A proline, the first of two in a row, sits in a loop at one side of this binding site. Nearby lie nonpolar strand residues and a helical patch rich in arginine. The target was an HxlR-family DNA-binding transcriptional regulator from Chitinophaga, and the binder was a 73-residue minibinder.

Target sequence: MYVKKLPESLEYGVNMTIKVLGGKWKACLLDSIHSGIRRPSDLHRSIPEAPARVLNQQLKVLEELHIIYKKIYPEVPPKVEYYLTEWGTSLLPVIMQMESWGNNYFEKSTENSLLRK

Starting binder: MEIKKYSIKEIHAMLEAGIAARSIEQLEDALGYLDHLYHTIEDYDEDEMDALYAAEPRALDLLEELRREAAAQ

None of these binders was made or tested; every structure and outcome was computed. Each variant was built on the running best, initially the starting binder, and compared with it. Substitutions always refer to binder positions.

## Variant 1: positions 3 and 60

The substitutions were I to F at position 3 and L to E at position 60. The binder's loop residue I3 had touched target P74 and P78, while L60, in helix 3, lay against target S41 and R45. In two words, the prediction was much worse. No reliable pose emerged, so neither substitution could be singled out.

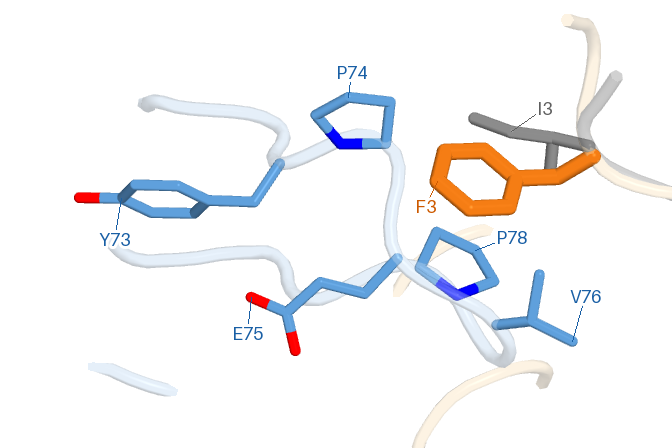
I to F at position 3, with the old side chain gray, the new one orange, and target residues including P74 and P78 blue. Dashes in these pictures mark polar contacts in a single prediction; only those that persist from model to model count as bonds in the text.

## Variant 2: positions 39 and 60

H to E at position 39, in helix 2, came with L to Q at position 60. The histidine had rested on target K70, and the leucine on target S41 and R45. This variant probably bound far worse, according to the model, which could not place it with confidence. Offering the lysine an opposite charge was apparently not enough.

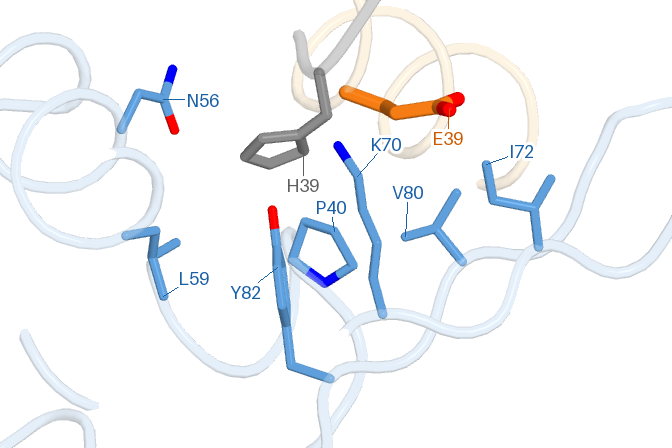
H to E at position 39, with target K70, I72 and V80.

## Variant 3: positions 29 and 53

D to S at position 29 changed a contact with target P77. Y to R at position 53 replaced a ring that lay on target A52 and R53 and hydrogen-bonded to N56. Here the pair lowered predicted binding. The pose shifted, the serine had no lasting partner, and the new arginine bonded to the backbone of target P48. A positive charge may sit poorly beside the target's own R53.

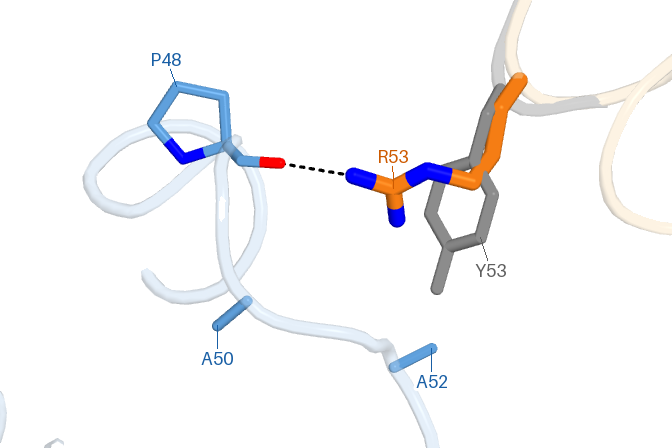
Y to R at position 53, with target P48, A50 and A52.

## Variant 4: positions 33 and 35

Next came Y to E at position 33 and D to M at position 35. Binder Y33 had covered target P77 and P78. Binder D35 had formed a salt bridge with target R39, touched P40, and hydrogen-bonded to both the backbone and side chain of S41. The substitutions seemed to diminish modelled affinity sharply. No dependable pose remained, plausibly because a ring contact and a polar network went at once.

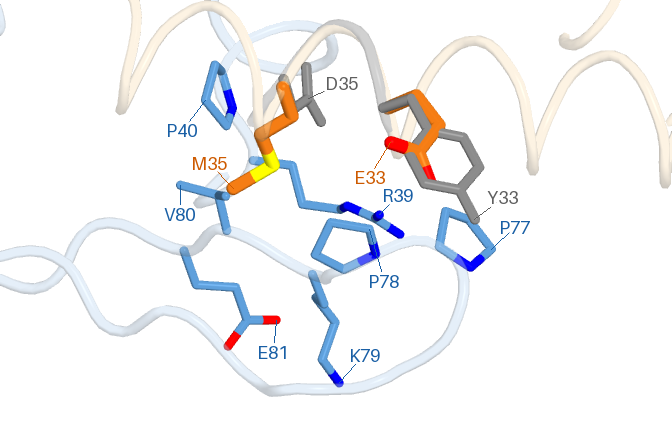
Y to E at position 33 and D to M at position 35, with target R39, P40, P77 and P78.

## Variant 5: positions 31 and 39

L to H at position 31 altered a residue that only grazed target S41, and H to Y at position 39 put a larger ring by target K70. When both were applied, predicted binding went down. The pose was too uncertain to show why.

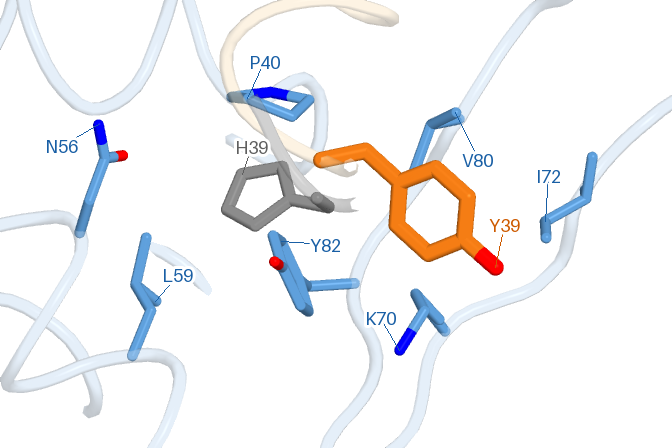
H to Y at position 39, with target K70, I72, V80 and Y82.

## Variant 6: positions 32 and 33

This variant combined G to S at position 32 with Y to A at position 33. The glycine had brushed target R39, P77 and P78, and the tyrosine had leaned on both prolines. In a word, the prediction was worse. The binder found no convincing placement. Alanine offers prolines far less surface than a ring does, though the serine may also have mattered.

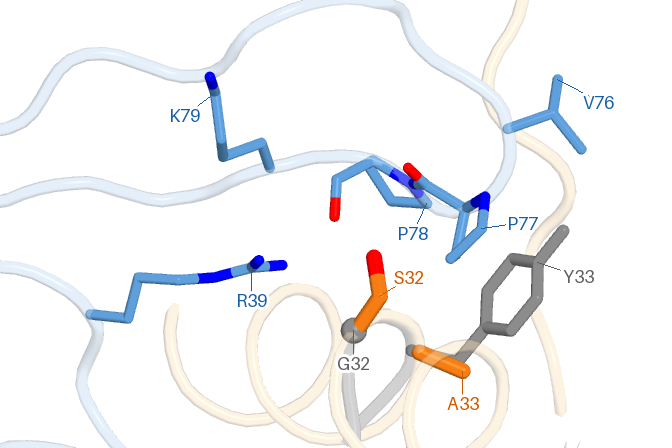
G to S at position 32 and Y to A at position 33, with target R39, P77 and P78.

## Variant 7: positions 29 and 36

The starting binder, still the running best, received D to T at position 29 and H to Y at position 36. The aspartate had touched target P77, and the histidine target I72, P78 and V80. Going by the model, this variant probably bound better, and it became the running best.

Both new residues kept the same partners. Those partners are all nonpolar, so an uncharged threonine and a broader ring may have suited them better, although the two effects could not be separated.

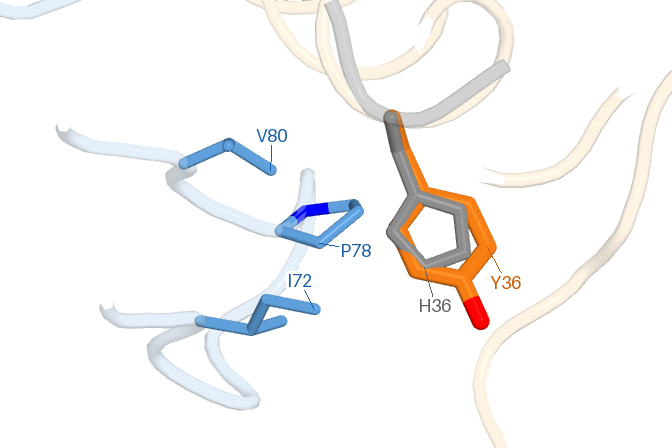
H to Y at position 36, with target I72, P78 and V80.

## Variant 8: position 56

E to A at position 56 trimmed a helix 3 glutamate that had pressed against target H44 and hydrogen-bonded to it. Here the substitution lowered computed binding. Alanine made no persistent contact, and binder Y53 lost its hydrogen bond to target N56. New links to target K70 and R53 did not compensate, suggesting that the glutamate helped seat its helix.

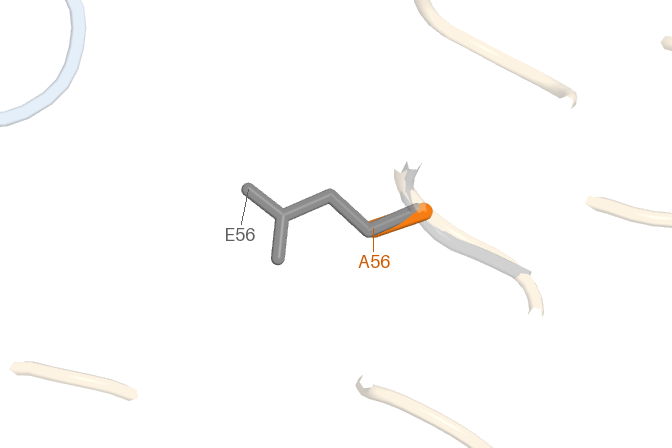
E to A at position 56 of the binder.

## Variant 9: positions 36 and 53

Y to I at position 36 and Y to R at position 53 removed two rings, one facing target I72, P78 and V80, the other target A52, R53 and N56. The pair seemed to diminish predicted affinity greatly. Isoleucine reached only target P78, and arginine again turned to the backbone of target P48. Binder E56 also lost its hydrogen bond to target H44, so the damage probably extended beyond the two sites.

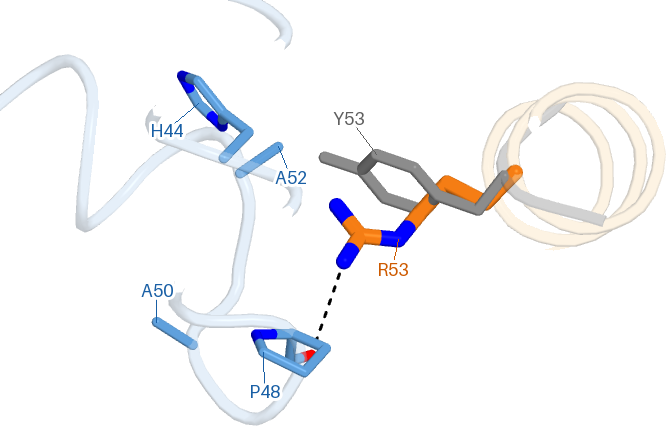
Y to R at position 53, with target H44, P48, A50 and A52.

## Variant 10: position 35

D to Y at position 35 stood alone, replacing the aspartate that engaged target R39, P40 and S41. With it applied, modelled binding went far down. Tyrosine touched target P40 and V80, but the salt bridge and hydrogen bonds were gone, and binder Y38 and E56 came away from target H44. This spot appeared to need a small, charged hydrogen-bond acceptor.

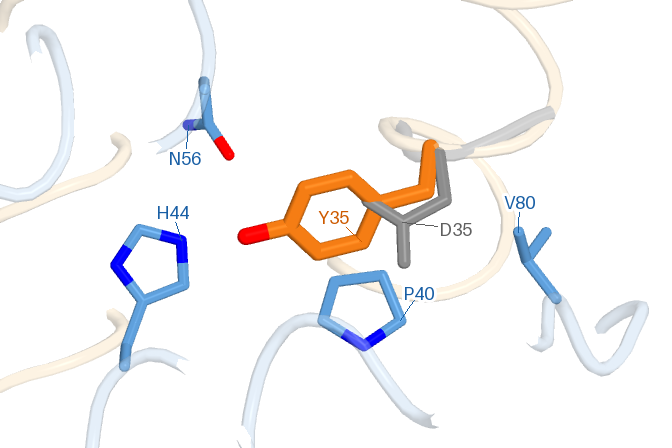
D to Y at position 35, with target P40, H44, N56 and V80.

## Variant 11: positions 41 and 53

I to D at position 41 changed a loop residue with no regular target contact. Y to D at position 53 took the ring off target A52, R53 and N56. The one-word summary of the prediction was worse. Both aspartates formed salt bridges, the first with target K60 and the second with target R53. Exposed charge pairs compete with water, and may have been worth less than the tyrosine's packing and hydrogen bond.

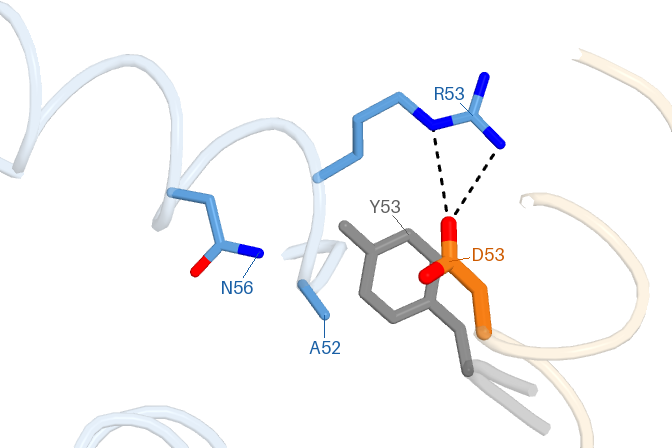
Y to D at position 53, with target A52, R53 and N56.

## Variant 12: positions 38 and 60

Y to W at position 38 was paired with L to R at position 60. The tyrosine had sat against target H44 and N56, and the leucine against target S41 and R45. This variant probably bound worse, as computed. Tryptophan contacted target N56 and Q57 and bonded to the N56 backbone. Arginine bonded to target H44 while binder E56 lost hold of it, so the new contacts may simply have displaced better ones.

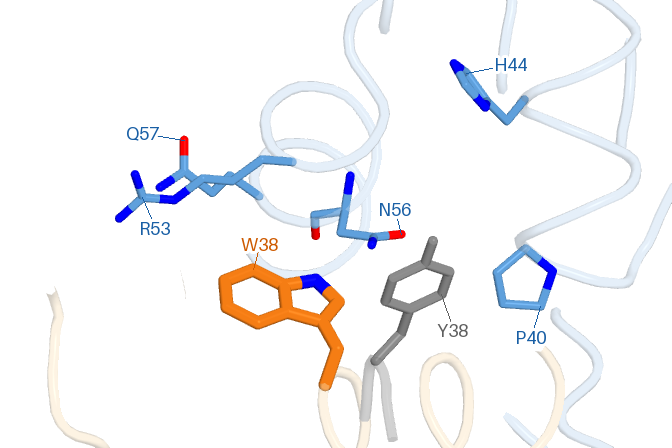
Y to W at position 38, with target H44, N56 and Q57.

## Variant 13: positions 32 and 33

G to M at position 32 and Y to L at position 33 revisited the glycine that skimmed target R39, P77 and P78 and the tyrosine that covered both prolines. Here the substitutions lowered predicted binding. Methionine reached target P77 and K79, but leucine held only P77. As with the other replacements of Y33, losing a flat ring across both prolines was a plausible cost.

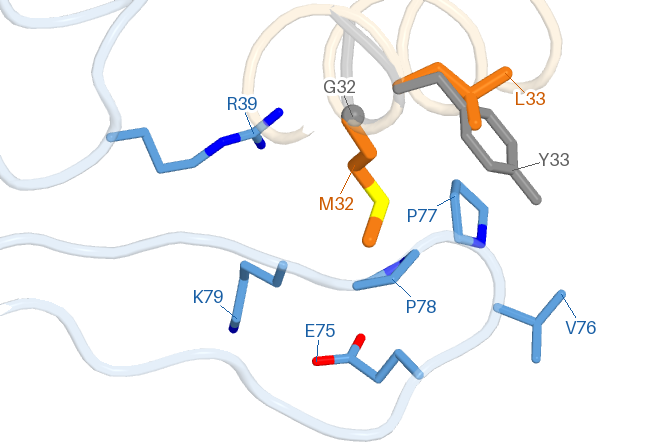
G to M at position 32 and Y to L at position 33, with target P77, P78 and K79.

## Variant 14: positions 29 and 35

T to I at position 29 altered the contact with target P77, and D to L at position 35 replaced the partner of target R39, P40 and S41. Together they seemed to reduce modelled affinity. Isoleucine hardly reached the proline, while leucine lay on target P40 and S41 without polar bonds. Leucine roughly resembles aspartate in shape, which suggested that shape alone was insufficient.

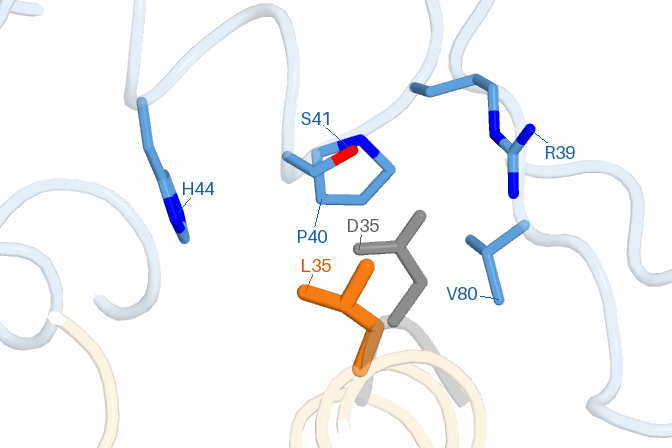
D to L at position 35, with target R39, P40 and S41.

## Variant 15: positions 35 and 53

D to H at position 35 removed the carboxylate bonded to target R39 and S41. Y to F at position 53 took the hydroxyl from the tyrosine that met target A52, R53 and N56. Once both were applied, predicted binding fell steeply. There was no trustworthy pose to inspect, though lost polar bonds at either site could have been responsible.

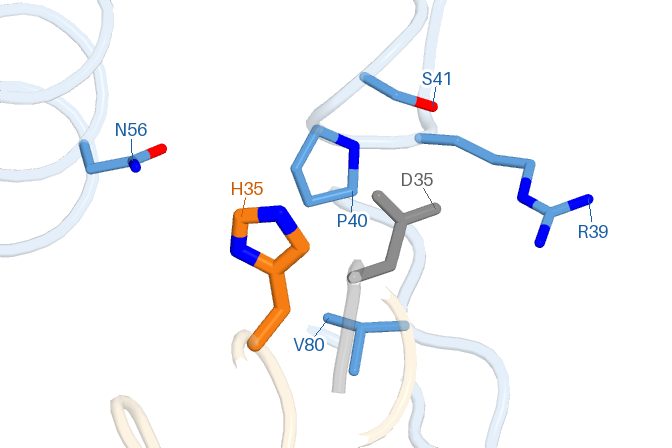
D to H at position 35, with target R39, P40 and S41.

## Variant 16: positions 7 and 57

S to T at position 7, in a loop, came with P to K at position 57, in helix 3. Neither old residue had touched the target consistently. In a word, the prediction was better, and both substitutions joined the running best.

The new residues also stayed off the target, and although binder D35 gained a contact with target V80, the interface offered little explanation. Proline disrupts helical hydrogen bonding, so its removal may have steadied the helix carrying binder Y53 and E56.

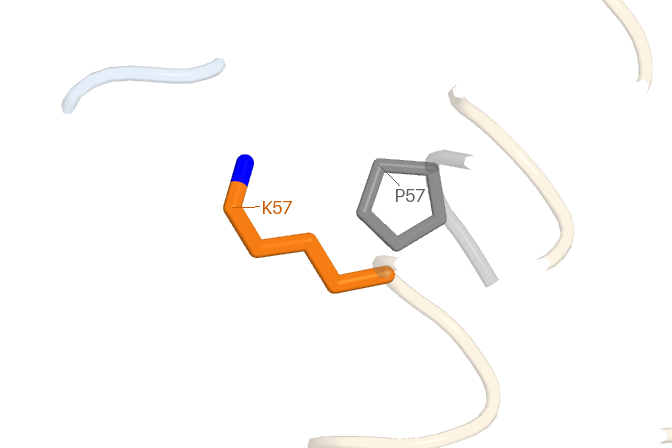
P to K at position 57 of the binder.

## Variant 17: position 39

H to V at position 39 replaced a histidine that, in the running best, hydrogen-bonded to target K70 and touched K70 and I72. The model indicated that this variant probably bound better, and the substitution was kept. Valine gave up the hydrogen bond and nestled against target K70 and V80. A compact nonpolar group may suit the lysine's carbon chain and the nearby valine, consistent with the poorer predictions for variants carrying glutamate or tyrosine here.

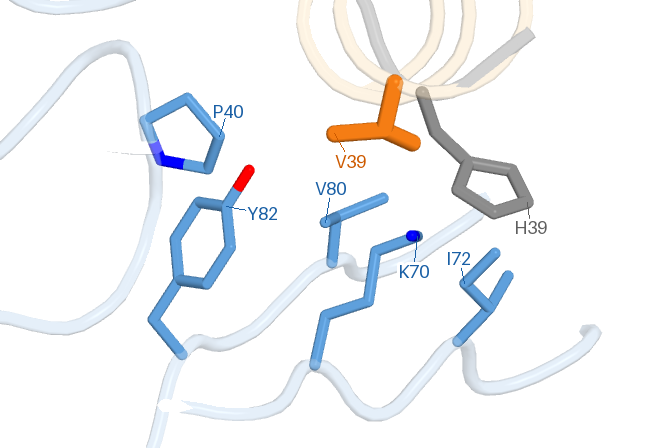
H to V at position 39, with target K70, I72 and V80.

## What this target wants

Variant 17 was the overall best, with a confidently modelled interface and far better predicted binding than the start. It carried S to T at position 7, D to T at position 29, H to Y at position 36, H to V at position 39 and P to K at position 57.

Final binder: MEIKKYTIKEIHAMLEAGIAARSIEQLETALGYLDYLYVTIEDYDEDEMDALYAAEKRALDLLEELRREAAAQ

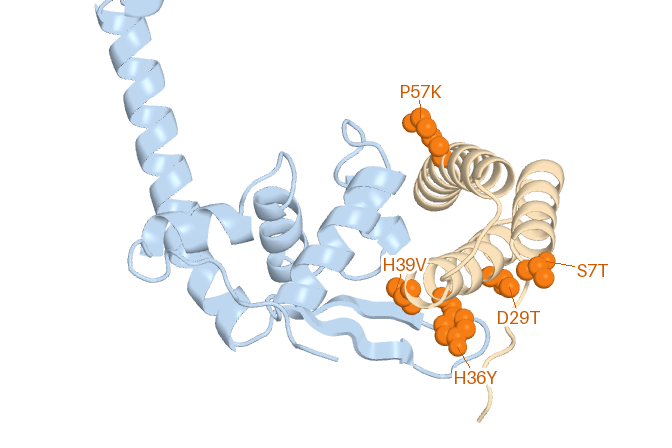
The final complex, with the target pale blue, the binder pale orange and side chains that differ from the start as orange spheres.

The predictions favored two acidic anchors on the binder: D35 for target R39 and S41, and E56 for target H44. Single substitutions supported both, as one did the small, nonpolar V39 against target K70 and V80.

The remaining evidence came from paired substitutions and was less direct. It favored binder tyrosines at positions 33 and 36 over the target's proline loop and neighboring strands, and at 38 and 53 against its helices. The best design also had threonine at 29, glycine at 32, no proline at 57, and L60 on target R45. Binder I3 touched the proline loop, and the untested D50 and E64 formed salt bridges with target R53 and R45, respectively.

The predictions argued against replacing either acidic anchor, trading the tyrosines for charged or smaller residues, or making position 60 polar. Although this site is rich in positive charge, extra salt bridges did not rescue variants that gave up a well-placed ring.